Researcher: The binder covers a surface of a bacterial YbaK/aminoacyl-tRNA synthetase-associated domain-containing protein, made of a short strand and several loops, with hydrophobic side chains among many basic ones.

The target is MAEAVRKRAANAEINCADASTIAENFRVDMLEVGVTIDLLEIRLKRCQLGLFGYGRKTMIIAPAAEVSKELEKAIRGALADGRLPCLAAWKVADGIGIARMDVSSACEALKIKIKPCQLGAF

The starting design, a helical minibinder, is DDDELYERAEIGIELLREIGERNPGLADIVALLQAELNRAIYWLEYPEYRGNDEEDEEELEYYKEMAEEALAIIEILAQ

Here is the predicted structure of the unmutated complex.
């Protein structure tokens, strides 16, 4: 698994999408991949929910102008301790058929925090 | 301030790369310090006020303090 992380990394950085593909291919927990990335002195970039990895003060996610009742119900039904886990956000996106970042925009509008990161970043 | 800490963390990561290259025996310490700087960077990029207030500020402050300690150690190691 570590060799796969090194091969996908560029300039000591790896995108969330590549990290998640490695977890899938090796059938290991996302958090284990996150720990391996830290041990290899690599930084995570380009969070698939747009929450980090784009630089400070880079506005990737704007609050959604409207959040459908279906989407709001799905988000609120998936909360853990008042927050939407990253994995749950992905499942909501897949279940409704919208982009992952659209779930992030809805959460921004609803003032719902997305936490934790599957890779352990936050 | 947070912008200054973010920039110092970025510089600290570059210094850690040089330290690790010159000192293979410090690899474990270098990885630990980079992990601490990584966490601060992720949290400083992560939106700080999405529906949670005091608990999130405490957690952010914790990671900022860990980053300050890591930077102090890096400064010593760079000498």
């Amino acid at each position: 698994m570590a060799e796969a992380v090194r091969k996908r990394a560029a300039n000591a950085e790896i995108n969330c999408a590549d990290a998640s593909t490695i977890a899938e291919n090796f059938r290991v927990d996302m958090l284990e991949v996150g720990v391996t990335i830290d041990l290899l002195e690599i930084r995570l970039k380009r969070c698939q929910l747009g929450l980090f990895g784009y630089g400070r003060k880079t506005m990737i996610i704007a609050p959604a102008a409207e959040v459908s009742k279906e989407l709001e119900k799905a988000i609120r039904g998936a909360l853990a301790d008042g927050r939407l886990p990253c994995l749950a956000a992905w499942k909501v996106a897949d279940g409704i058929g919208i982009a992952r970042m659209d779930v992030s925009s809805a959460c921004e509008a609803l003032k719902i925090k997305i936490k934790p990161c599957q890779l352990g970043a936050f | 301030d947070d912008d200054e800490l973010y920039e110092r963390a970025e510089i600290g990561i570059e210094l850690l790369r040089e330290i690790g290259e010159r000192n293979p025996g410090l690899a474990d310490i270098v990885a630990l310090l980079q992990a601490e700087l990584n966490r601060a960077i992720y949290w400083l990029e992560y939106p700080e006020y999405r529906g949670n207030d005091e608990e999130d500020e405490e957690e952010l402050e914790y990671y900022k303090e860990m980053a300050e300690e890591a930077l102090a150690i890096i400064e010593i190691l760079a000498q």

Modeller: Every structure and binding effect here is computed, not measured. The best design so far is the parent of each mutant.

Researcher: In D2Y/E45Q, the binder's D2 in helix 1 grazes target R56. Its E45 in helix 2 rests on target F52 and G55 and hydrogen-bonds to the G53 and G55 backbone. What's the predicted verdict?

Modeller: Unfavorable: weaker predicted binding. Y2 finds no steady partner, and Q45 keeps F52 and G53 but loses G55. A carboxylate may suit that loop backbone better than a neutral amide.

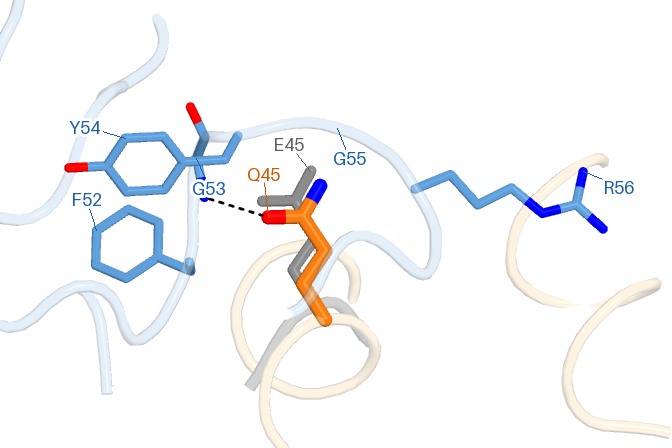
E45Q beside target F52, G53, G55 and R56, with the old side chain gray, the new one orange and target residues blue. These views use one predicted model apiece and draw its polar contacts as dashes; the text goes by what most predictions agree on, which may be fewer bonds.

Researcher: Take Y42F/R50Y. Binder Y42 in helix 2 nestles against target R43, L44, F52 and A121, hydrogen-bonding to the L44 backbone. Binder R50, in a loop, lies against target K113 and salt-bridges to E108. Tighter, looser or the same?

Modeller: Far looser in the prediction, with no reliable placement on the target. Phenylalanine lacks the hydroxyl and tyrosine lacks arginine's charge, so either loss could be responsible.

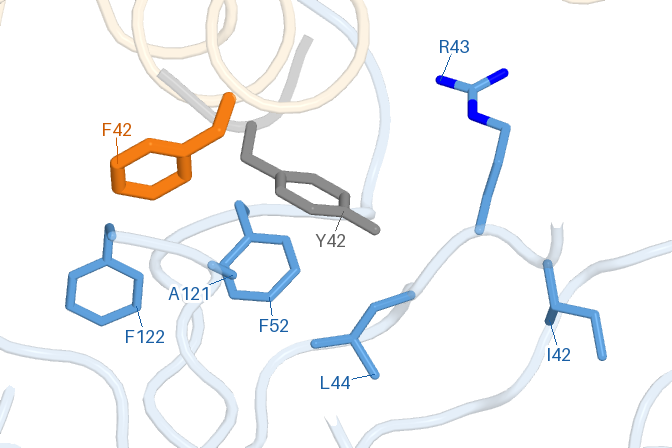
Y42F among target R43, L44, F52 and A121.

Researcher: N38Q/L44V changes helix 2. Binder N38 leans on target R43 and hydrogen-bonds to the I42 backbone, while binder L44 bonds through its own backbone to target R56. Is this a downgrade?

Modeller: Yes, a large predicted downgrade, and the docking is uncertain. Glutamine may overreach the backbone partner, and beta-branched valine may unsettle the helix.

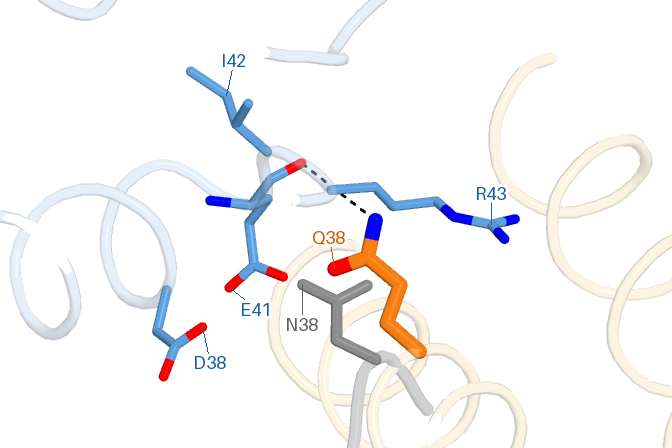
N38Q near target E41, I42 and R43.

Researcher: E45M/Y46W replaces the binder's loop-binding E45 and its neighbor Y46, which sits on target L51 and F122 and hydrogen-bonds to the I114 backbone. Stronger or weaker?

Modeller: Much weaker, as modelled, without a dependable complex. Methionine cannot reproduce glutamate's hydrogen bonds, and tryptophan may be too bulky.

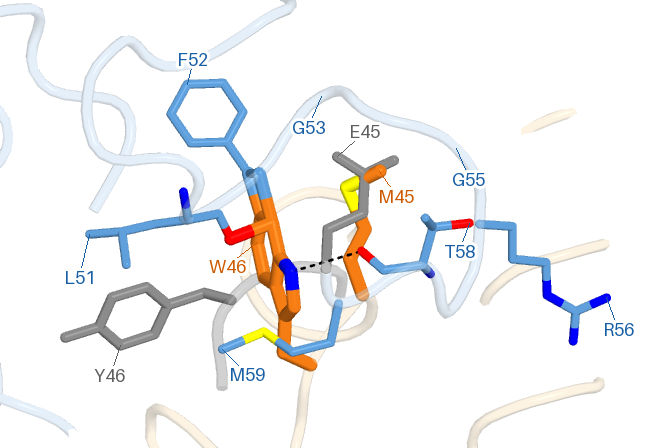
Y46W and E45M near target L51, F52, G53 and G55.

Researcher: D2Q/Y42D alters binder D2, which skims target R56, and binder Y42, whose ring meets target L44 and F52. What's the verdict?

Modeller: Very unfavorable: much weaker predicted binding and no settled pose. I suspect D42, a short, charged side chain facing a largely hydrophobic patch.

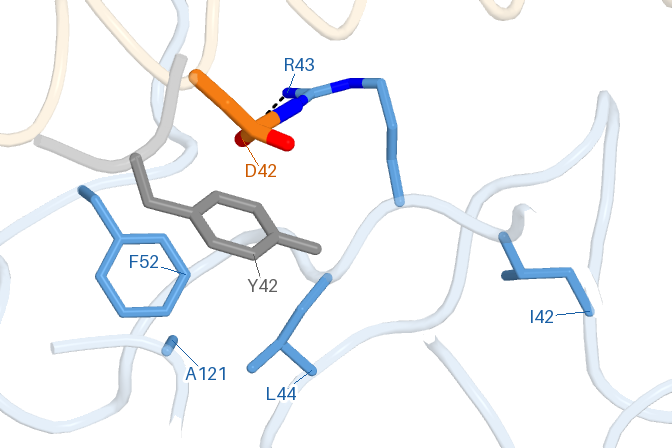
Y42D among target R43, L44, F52 and A121.

Researcher: In E45T/G51Y, binder E45 holds the target's G53 and G55 backbone, while the binder's loop residue G51 has no regular partner. Tighter, looser or the same?

Modeller: Predicted to be looser. T45 only brushes target L51 and F52, and Y51 just reaches K113. Threonine is probably too short to bond to the loop.

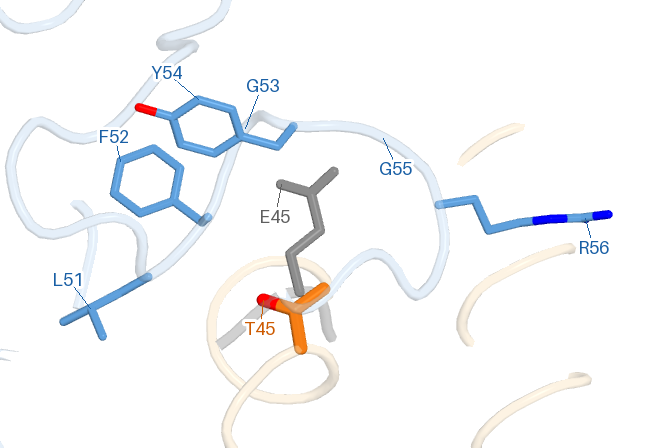
E45T near target L51, F52, G53 and G55.

Researcher: With D3K/N38T, binder D3 in helix 1 starts out salt-bridged to target R56 and K57, and binder N38 meets target I42 and R43. Should this count as a downgrade?

Modeller: Yes, a steep one in the prediction. K3 and T38 keep only glancing contact with target R56 and R43, respectively. The salt bridges and the I42 hydrogen bond disappear, and lysine probably repels its basic neighbors.

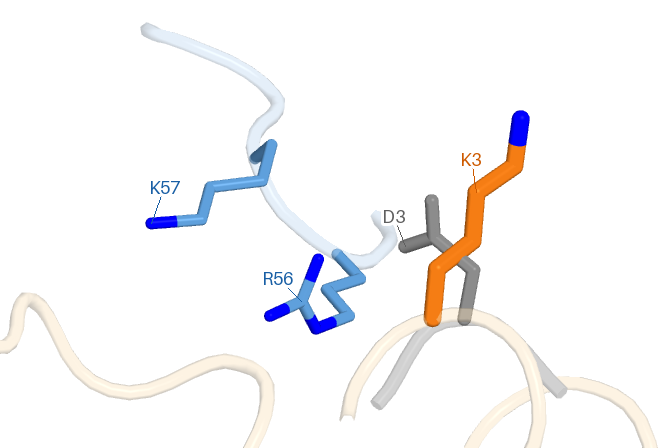
D3K beside target R56 and K57.

Researcher: A27I/Y46E changes helix 2, where binder A27 skims target E41 and binder Y46 contacts target L51, I114 and F122. Stronger or weaker?

Modeller: Neither; predicted binding is about equal, and the parent stays. I27 still only skims E41. E46 gives up the tyrosine's contacts for a salt bridge to target K113, which may compensate.

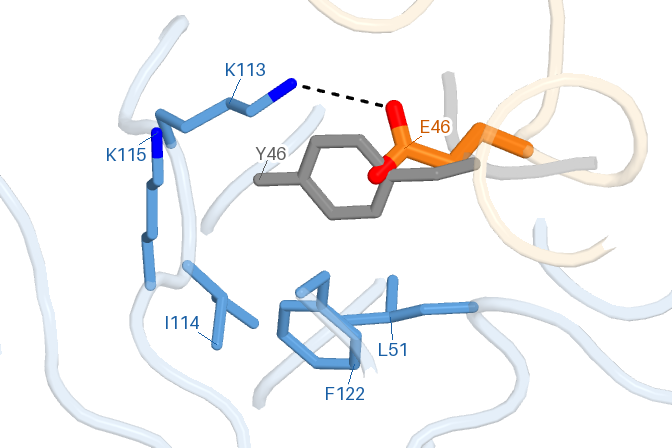
Y46E near target L51, K113, I114 and F122.

Researcher: D3L/E10K changes two acids in the binder's helix 1. D3 pairs with target R56 and K57, and E10 with target R43. What's the verdict?

Modeller: Strongly unfavorable in the prediction, with no trustworthy placement. Leucine cannot form salt bridges and K10 would face an arginine, so lost charge complementarity is a likely cause.

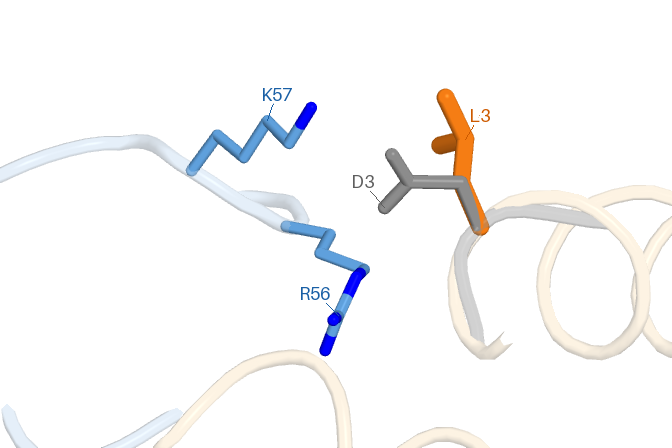
D3L near target R56 and K57, with the mutant laid onto the parent's pose.

Researcher: Y42T/E45A shortens two binder side chains that share target F52 and bond to the target's backbone. Tighter, looser or the same?

Modeller: Far looser, as computed, and the binding mode is unresolved. The smaller residues probably leave F52 uncovered and the backbone partners out of reach.

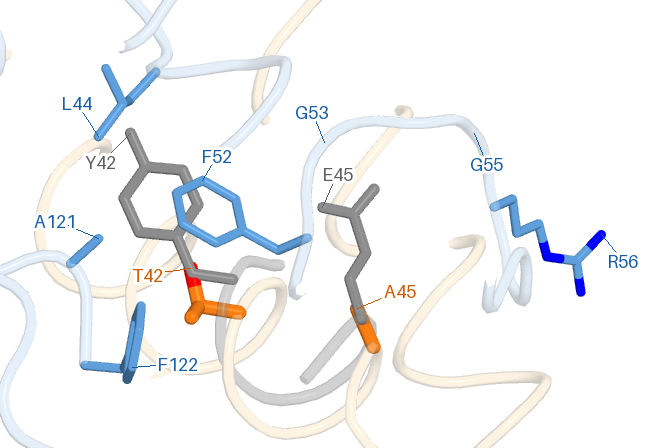
Y42T and E45A near target L44, F52, G53 and G55.

Researcher: In Y42N/L44Q, binder Y42 occupies the patch around target F52, and binder L44 bonds by its backbone to target R56. Is it a downgrade?

Modeller: Yes, a large predicted downgrade, again without a credible pose. Asparagine offers hydrogen bonding but probably lacks the reach and surface of tyrosine. The share due to Q44 is unknown.

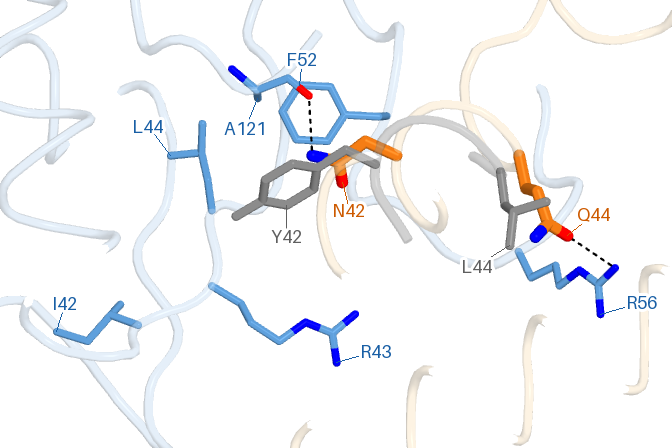
Y42N and L44Q near target R43, L44, F52 and R56.

Researcher: E45N/E55D changes binder E45, on the target's F52 to G55 loop, and binder E55 in helix 3, which lightly touches target R83. Stronger or weaker?

Modeller: Much weaker in the prediction. D55 still grazes R83, while N45 retains F52 but no backbone hydrogen bonds. That points toward position 45, although the mutations aren't tested separately.

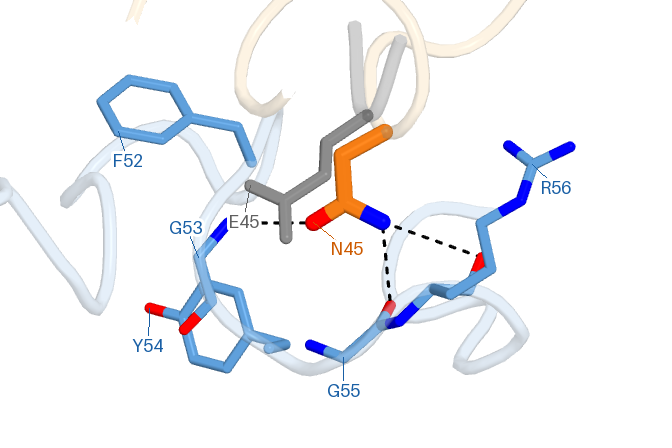
E45N beside target F52, G53 and G55.

Researcher: For E45Y/R50I, binder E45 bonds to target G53 and G55, and binder R50 pairs with target E108. What's the verdict?

Modeller: Very unfavorable: much weaker predicted binding. Y45 keeps the G55 bond and lies against target R56, but loses F52 and G53. I50 merely brushes target K113. The new ring apparently cannot repay those losses and the missing salt bridge.

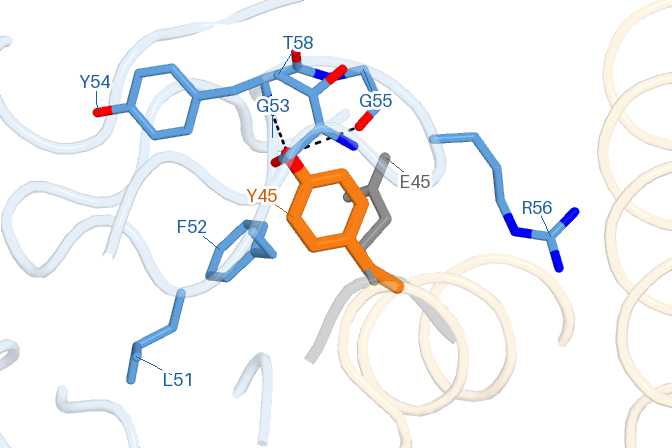
E45Y near target F52, G53, G55 and R56.

Researcher: In P47V/E55Q, binder P47 at the end of helix 2 rests on target L51, and binder E55 grazes target R83. Tighter, looser or the same?

Modeller: Predicted to be tighter, so this becomes the parent. V47 has no steady contact, but Q55 hydrogen-bonds to R83. Binder E48 now engages target K57, and binder E45 reaches R56. Removing proline may let the adjoining loop settle differently, though neither mutation can take sole credit.

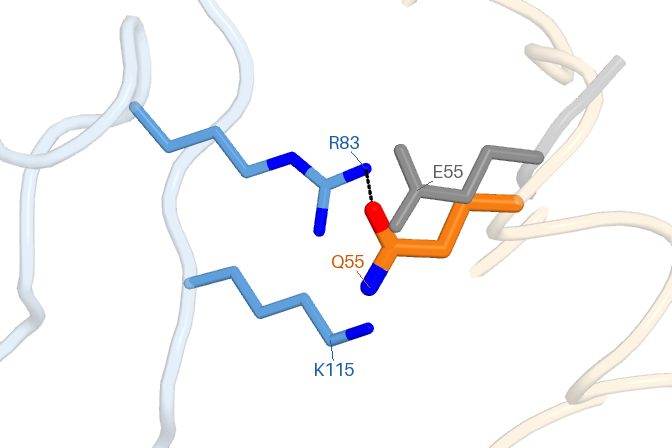
E55Q near target R83 and K115.

Researcher: On that parent, consider E45W/Y49W. Binder E45 touches target F52, G55 and R56 and bonds to G53. Binder Y49, in the loop, lies against target L51, M59, I61 and E108, and hydrogen-bonds to the G50, I60 and I61 backbone. A downgrade?

Modeller: Yes, a large one as modelled. Both tryptophans pack against the target, W45 around F52 and W49 around L51, but the hydrogen bonds at both positions vanish. Bulk seems a poor substitute for them.

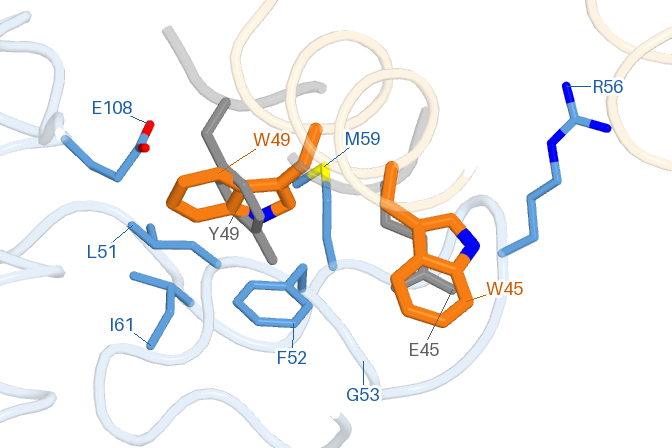
Y49W and E45W near target L51, F52, M59 and I61.

Researcher: With D2T/E59D, binder D2 skims target R56, and binder E59 in helix 3 salt-bridges to target K115. Stronger or weaker?

Modeller: Stronger in the prediction, and both mutations carry forward. T2 hydrogen-bonds through its backbone to R56, and D59 switches to target R83. Binder Y42 also reaches target F122. The shorter acid may fit R83 better, while a backbone bond doesn't explain a preference for threonine.

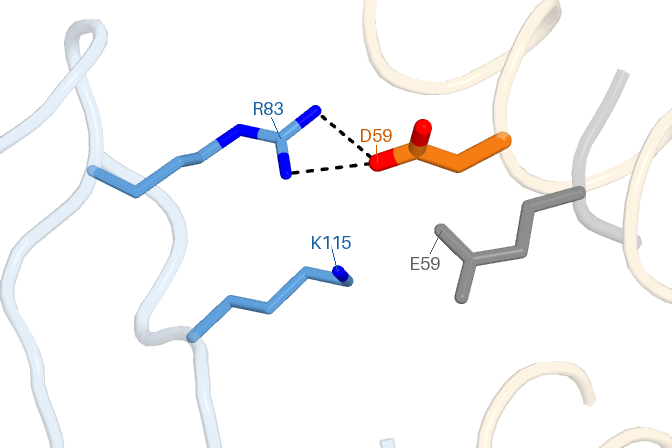
E59D near target R83 and K115.

Researcher: A31K/R39I changes helix 2, where binder A31 sits on target L39 and binder R39 salt-bridges to target D38. What's the verdict?

Modeller: Very unfavorable: much weaker predicted binding. K31 touches target L39 and E41, while I39 only grazes target G120 and A121. Losing the D38 salt bridge is a plausible cause.

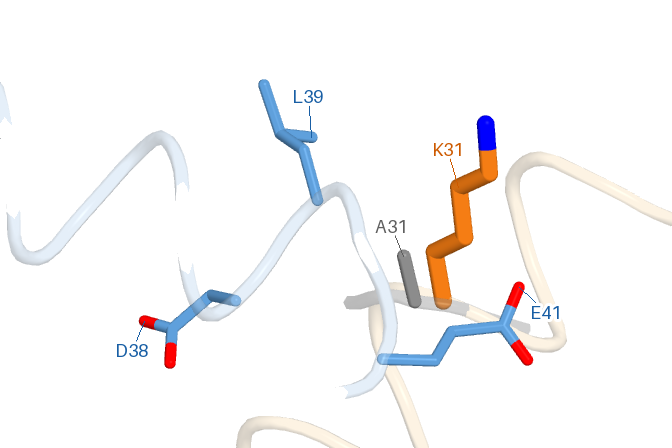
A31K beside target D38, L39 and E41.

Researcher: Which design comes out best overall?

Modeller: The one carrying D2T/P47V/E55Q/E59D. Its predicted binding is far better than the start's, and its modelled interface is confident.

Its sequence is DTDELYERAEIGIELLREIGERNPGLADIVALLQAELNRAIYWLEYVEYRGNDEQDEEDLEYYKEMAEEALAIIEILAQ

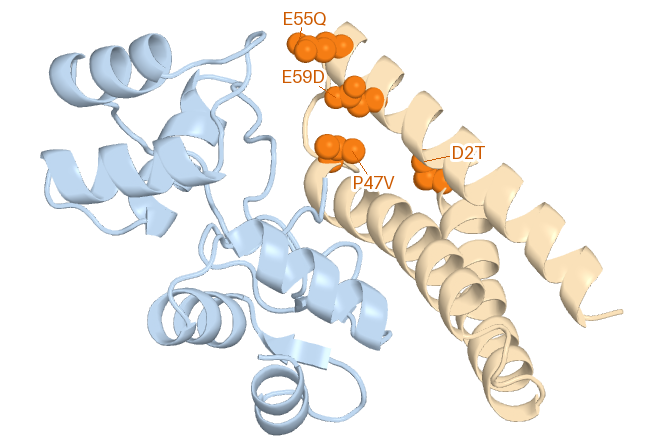
The whole final complex, with the target pale blue, the binder pale orange and side chains that differ from the start as orange spheres.

Researcher: What does this target want from a binder?

Modeller: The predictions favor a tyrosine at binder position 42, covering the patch around target L44 and F52, and a glutamate at 45, reaching the target's G53 backbone. Every mutant replacing either fares worse, though each carries a second mutation. Binder W43 and Y46 add packing on target F122, but position 46 also tolerates glutamate in the pairing tried.

Around that center, they favor matched charges: binder D3 facing target R56 and K57, E10 facing R43, D56 and D59 facing R83, and arginines at binder 39 and 50 facing target D38 and E108. Amides at binder 38 and 55 supply hydrogen bonds near target R43 and R83, and the favored design has valine in place of proline at 47. The predictions argue against reversing those charges, shrinking the central side chains, or trading backbone-directed hydrogen bonds for hydrophobic bulk.